# Nanobody design against a dioxygenase ferredoxin subunit

The target was the 3-phenylpropionate/cinnamic acid dioxygenase ferredoxin subunit from Planctomycetota.

Target sequence: MEGYELVAKESEFEQDGRKEVIVDDVPVLLIKQDGKYYAIEDVCSHDGQPLTDGPIENCQITCPRHGAKFDLATGAALCMPATEGIPTYDIKIEAGEIWLCEN

Starting nanobody, numbered sequentially: QVQLQESGGGLVQAGGSLRLSCKASGITFSSYLTTWYRQAPGKERELVALITSSGRTRTVDSVKGRFTISRDNVQNTVYLEMNNLKPEDTAVYYCNAWLVKINLRYWGQGTQVTVSS

A model of the two together, with the target as the first chain:
Amino acid sequence: MEGYELVAKESEFEQDGRKEVIVDDVPVLLIKQDGKYYAIEDVCSHDGQPLTDGPIENCQITCPRHGAKFDLATGAALCMPATEGIPTYDIKIEAGEIWLCEN
Amino acid sequence: QVQLQESGGGLVQAGGSLRLSCKASGITFSSYLTTWYRQAPGKERELVALITSSGRTRTVDSVKGRFTISRDNVQNTVYLEMNNLKPEDTAVYYCNAWLVKINLRYWGQGTQVTVSS
């Protein structure tokens, strides 16, 4: 699959959850929420630290350090202190395999 | 033995330009996620731009269109081209190289950028 990297199997997500993965040597957070997959660059736009442990609610992830919120689908910053969004990744699922590509 | 050395900082008038350099020894930038951070007095260190091992780049919206990150693999140097500088860009700029797979990070000493009105 051109430009896509294999990062996980669907069998790893029997329930909603998250997994730290690596795409092109970049930290990426792969999330399953309400049966849907999302992938965001795991580098907070404010302080450059991971969002890995941030709470997820209503398709939003919250930075645990400063309370910045980001939309999982678009990466958009939703409140202060973050004013800039986070990159997202394109997801393809084929034969039970989850593939990511930078968009 | 690993060393990142930033250079190119200084005093510049608003609207001016600077190019920062981060030269590495002991590592090869093309294997790392390389990031410029900045820290103004009394503020937390913040992300500015990054370049991936494959050469793809990201810049934060506050500097998008004004700052450009790039890498020269022959010189083993990462650059931050800064144009249309504003007083708000005044900070110490740090280069960071991150080998994500083993969570290994190297930091430079920083270079001061001061933008006067």

All structures and effects on binding here were computed, not measured.

## CDR loops around target residues 22–27

Design 1 combined S31H in CDR1 with T52I in CDR2. It was predicted to bind better and became the parent. H31, like the serine, only grazed target D25. I52 kept the threonine's packing against target V26, a nonpolar neighbour that plausibly suited isoleucine. Binder S53 also moved its hydrogen bond from target D25 to the D24 backbone.

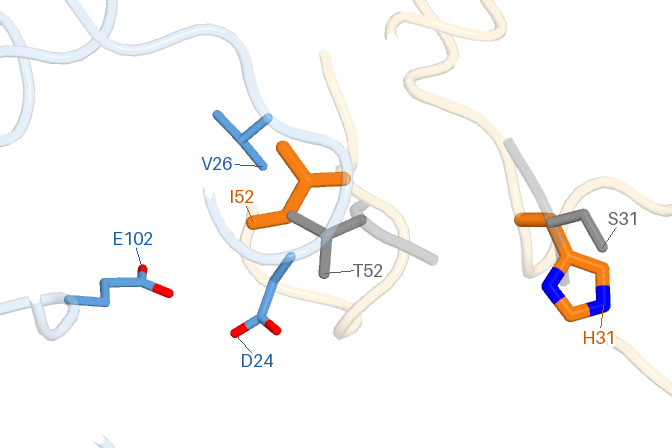
T52I and S31H with target D24, V26 and E102 (old side chains gray, new ones orange, target residues blue). Only one of the repeated predictions is pictured each time, with dashes for its possible hydrogen bonds; some don't hold up in repeat predictions, and the text doesn't count them.

Design 2, carrying I52T and the CDR3 replacement K101Y, was predicted to bind far worse. In the parent, I52 lay against target V26 and K101 against target I22. No reliable binding arrangement emerged, so the new contacts were unknown.

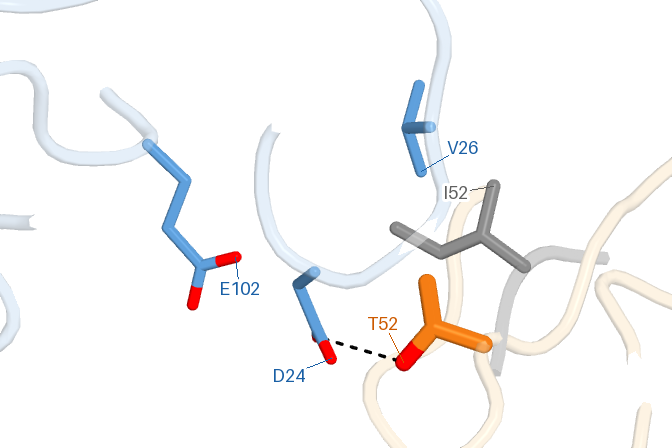
I52T with target D24, V26 and E102.

In design 3, S53H and V100K were predicted to weaken binding greatly. S53 had bonded to the target D24 backbone, and V100 had rested on target I22, D25 and P27. The complex could not be modelled confidently; a charged lysine may have suited that partly nonpolar patch poorly.

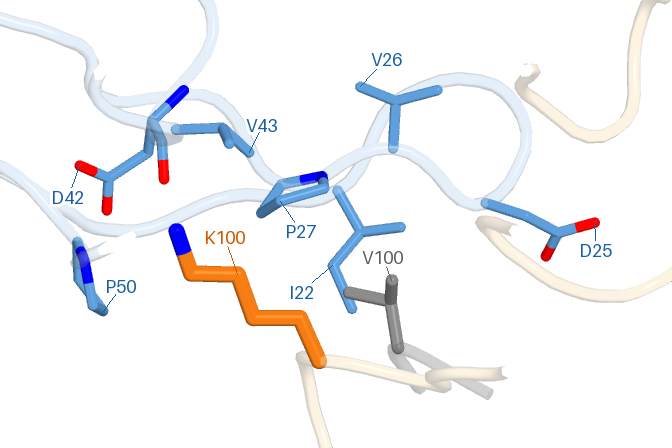
V100K overlaid on the parent's pose, with target I22, D25, V26 and P27.

Design 4 paired I52T with V100I and was predicted to bind much worse. It made the partner of target V26 more polar and enlarged the partner of target I22 and P27. Its placement was uncertain, and neither replacement could be singled out.

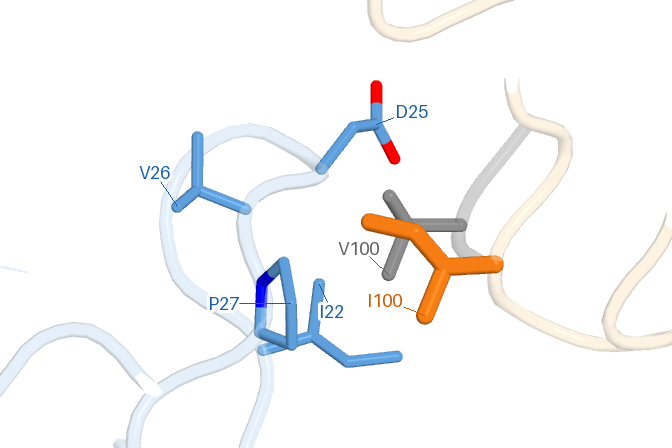
V100I with target I22, D25, V26 and P27.

## CDR2 and its neighbouring loops

Design 5 introduced L50P, S53I, R58K and V100I, which were predicted to weaken binding sharply. The parent's R58 formed a salt bridge with target E41, hydrogen-bonded to the V43 backbone and leaned on P87. Lysine keeps the charge but lacks arginine's broad hydrogen-bonding group, and proline can distort a strand. With no dependable pose, these remained only possible causes.

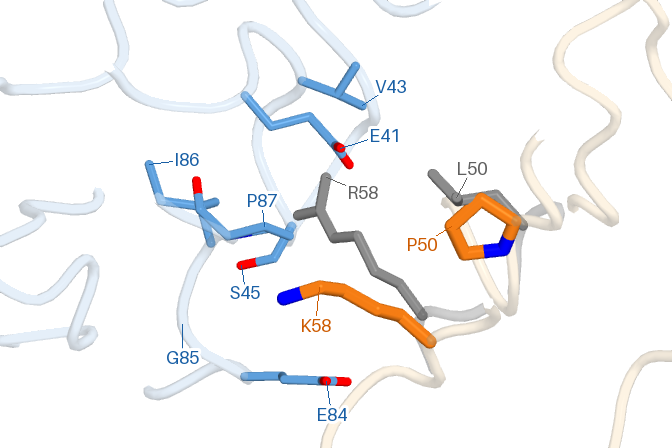
R58K and L50P overlaid on the parent's pose, with target E41, V43 and P87.

With L50V and R58M, design 6 was predicted to bind far worse. L50 had only brushed target V43, so the likelier cause was methionine's inability to supply R58's salt bridge and hydrogen bond. The model found no convincing fit.

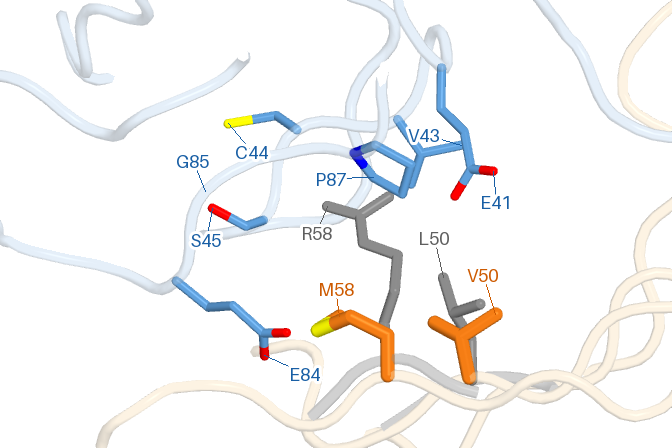
R58M and L50V overlaid on the parent's pose, with target E41, V43 and P87.

Design 7 carried L33R, I52T, K101L and R105Q and was predicted to bind much worse. Binder L33 had packed against target P27, a nonpolar ring that offers little to arginine's charge, while R105 had no steady partner. The binder could not be placed reliably, leaving the cause open.

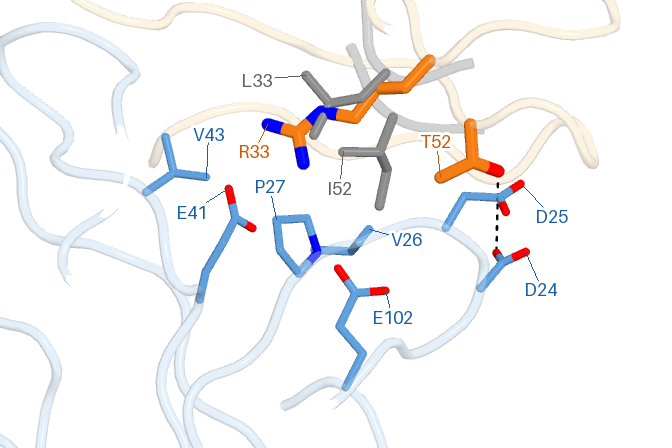
L33R and I52T with target V26 and P27.

In design 8, S53H and T59G were predicted to weaken binding. H53 kept the serine's bond to the target D24 backbone and added packing and a side-chain hydrogen bond there. Position 59 still only skimmed target E84, but binder R56 lost its packing on target P87. Glycine may have loosened CDR2, though the pair was not separated.

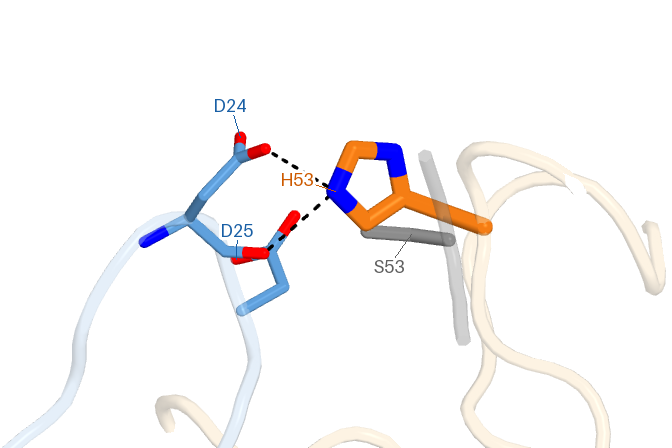
S53H with target D24 and D25.

## CDR1 and the contacts at I22 and P27

Design 9 made the replacements S30V and H31P. It was predicted to bind better and replaced design 1 as the parent. Position 30 had no lasting target contact before or after, and P31, like the histidine, merely grazed target D25. Binder S53 traded its bond to the target D24 backbone for packing on D25. These contacts did not explain the gain.

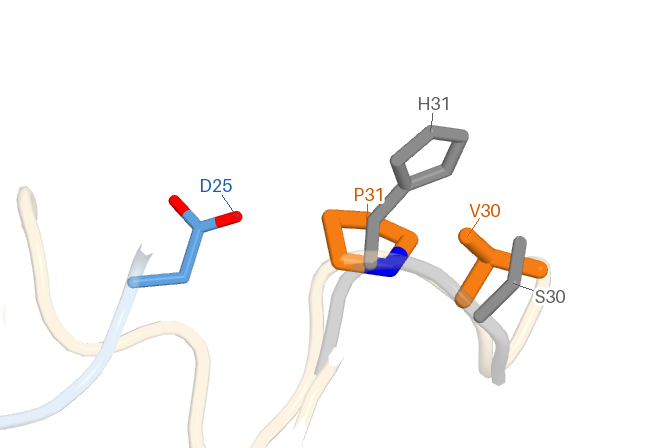
H31P and S30V with target D25.

Design 10, with T34M and V100A, was predicted to bind far worse. T34 had made no steady target contact, whereas alanine trimmed the side chain covering target I22, D25 and P27. No trustworthy pose was available to show which mattered.

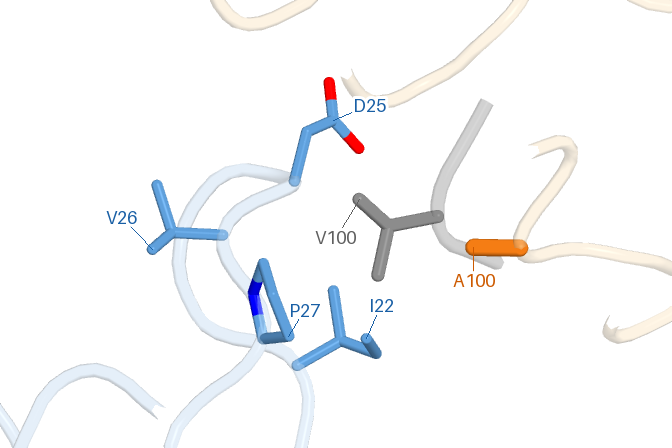
V100A with target I22, D25, V26 and P27.

Together, S53Q, R58K, V100L and K101M in design 11 were predicted to weaken binding greatly. They altered side chains facing target I22, D25 and P27, and removed the arginine that bridged to target E41 and lay along V43, I86 and P87. The resulting complex was too uncertain to interpret.

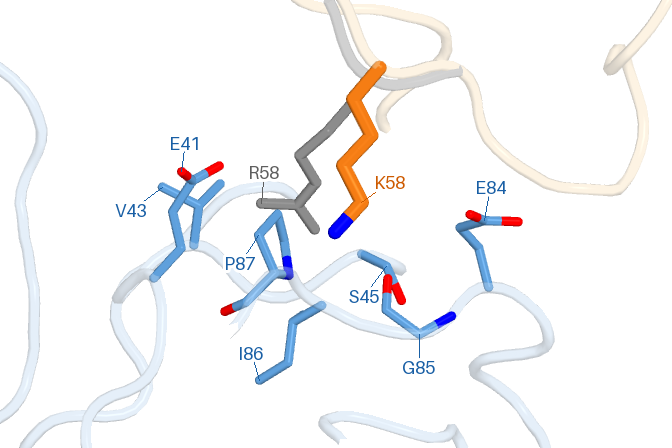
R58K overlaid on the parent's pose, with target E41, V43, I86 and P87.

Design 12 combined P31H with V100A and was predicted to bind much worse. H31 stayed at the fringe of target D25, as the proline had. A100 still touched target P27 but no longer reached I22 or D25, and binder L47 came off target S45. The lost packing may have contributed, with no new contact to offset it.

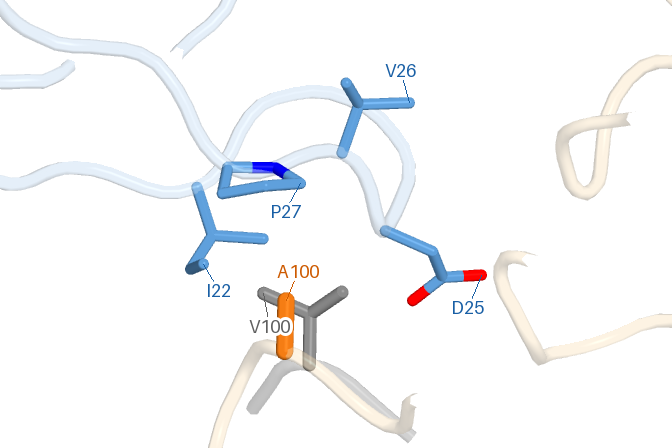
V100A with target I22, D25, V26 and P27.

For design 13, I52V and R58K were predicted to weaken binding severely. Although chemically conservative, they shortened the side chain against target V26 and changed the charged group facing target E41. The binder's position remained unresolved.

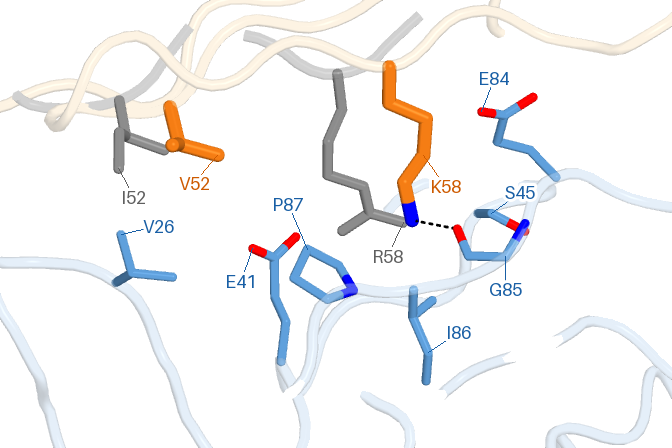
R58K and I52V with target V26, E41, I86 and P87.

Design 14 combined P31H, L33I, V100A and R105Q. It was predicted to bind better and became the parent. H31 now hydrogen-bonded to target D25, I33 kept the leucine's packing on target P27, and A100 retained only P27. Q105 hydrogen-bonded to target Q49, where arginine had found no steady partner. Framework Y37 gained bonds to target Q49 and the D47 backbone, although binder L47 lost a backbone bond to target H46.

The design differed from design 12 only by L33I and R105Q, so one or both accounted for the reversal. The new polar contacts may have compensated for the small alanine.

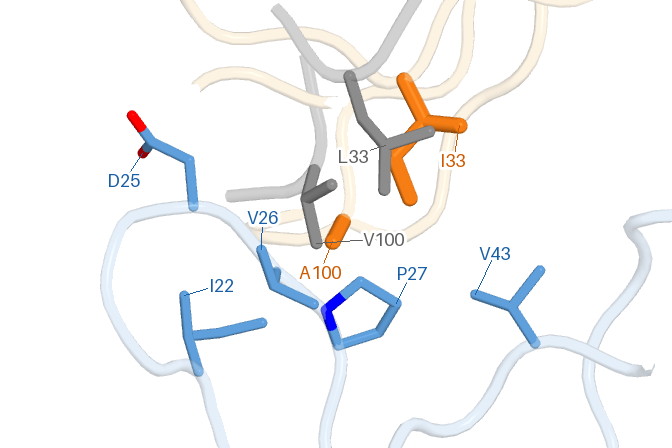
V100A and L33I with target I22, D25, P27 and V43.

## The acidic surface at E41, E84 and E102

Design 15 introduced H31Y, R56D, W98L and A100R and was predicted to bind far worse. R56 had formed salt bridges with target E41 and E102, which would be expected to repel aspartate. W98 had spanned target P27, V43 and P50, a wide area for leucine to cover. No credible pose confirmed either explanation.

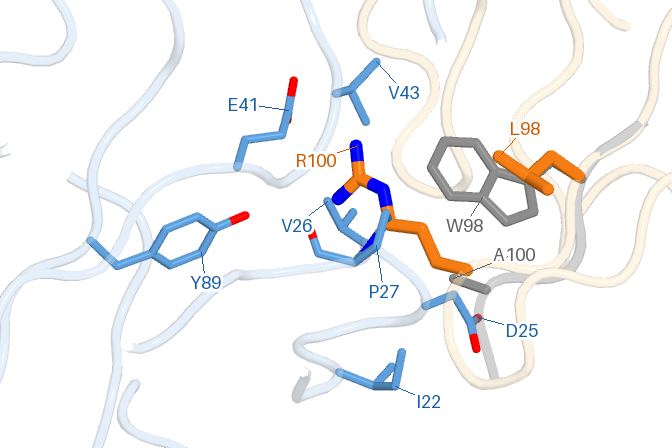
W98L and A100R overlaid on the parent's pose, with target P27 and V43.

In design 16, I52V, R56K, R58L and T59V were predicted to weaken binding greatly. In this parent, R58 packed on target S45, formed a salt bridge with E84 and bonded to the G85 backbone. Leucine could make neither polar contact, and K56 may have spanned target E41 and E102 less well than arginine. The modelled placement was unreliable.

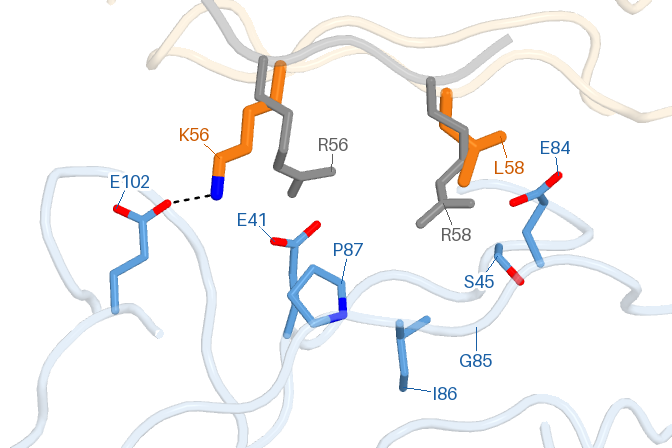
R58L and R56K with target E41, E84, G85 and E102.

Design 17, carrying R58Y and A100L, was predicted to bind much worse. Y58 gave up the arginine's links to target E84 and G85, instead hydrogen-bonding to E41 and packing on V43, C44, S45 and G48. L100 reached target I22 as well as P27. However, the binder shifted, breaking the bonds from its Y37 to target D47 and Q49 and from its E44 to target H66. The extra packing apparently did not repay these losses.

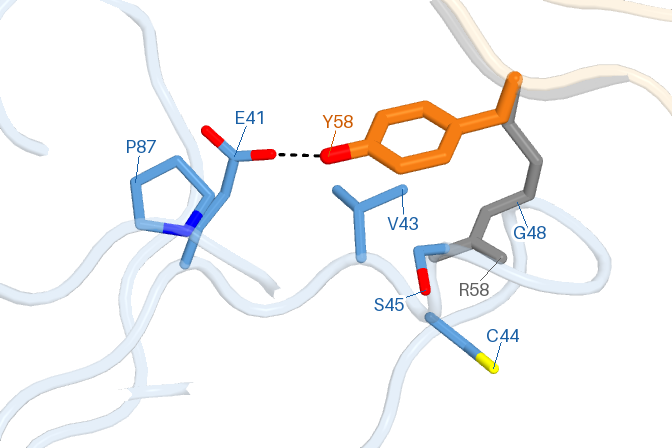
R58Y with target E41, V43, C44, S45 and G48, with the parent overlaid on the new pose.

## The whole interface

Design 14 was the best overall. It had a confidently modelled interface and was predicted to bind far better than the start, from which it differed by S30V, S31H, L33I, T52I, V100A and R105Q.

Final sequence: QVQLQESGGGLVQAGGSLRLSCKASGITFVHYITTWYRQAPGKERELVALIISSGRTRTVDSVKGRFTISRDNVQNTVYLEMNNLKPEDTAVYYCNAWLAKINLQYWGQGTQVTVSS

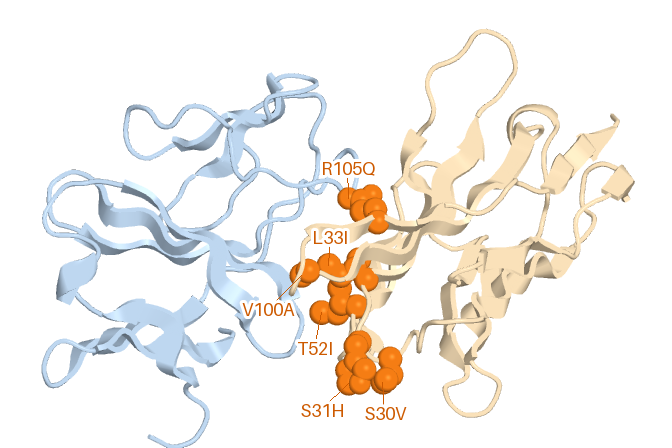
The final complex, with the target pale blue, the binder pale orange and the changed side chains as orange spheres.

The predictions favored positive charge facing the target's acidic residues: binder R56 against E41 and E102, and R58 and K64 against E84. They also favored nonpolar cover for target P27, supplied by I33, A100 and the broad W98 ring, which extended to target V43 and P50.

Hydrogen-bonding side chains completed the interface, with binder H31 and S53 at target D25 and D24, and Y37 and Q105 at target Q49. The framework contributed further through L47 packing on target residues 46–48 and E44 bonding to target H66.

The predictions argued against replacing R58, even with lysine, exchanging I52 for threonine or valine, or placing a side chain larger than valine at position 100. Every such design was predicted to bind far worse than its parent, though always alongside other replacements. Alanine at 100 was favored only in the company of I33 and Q105.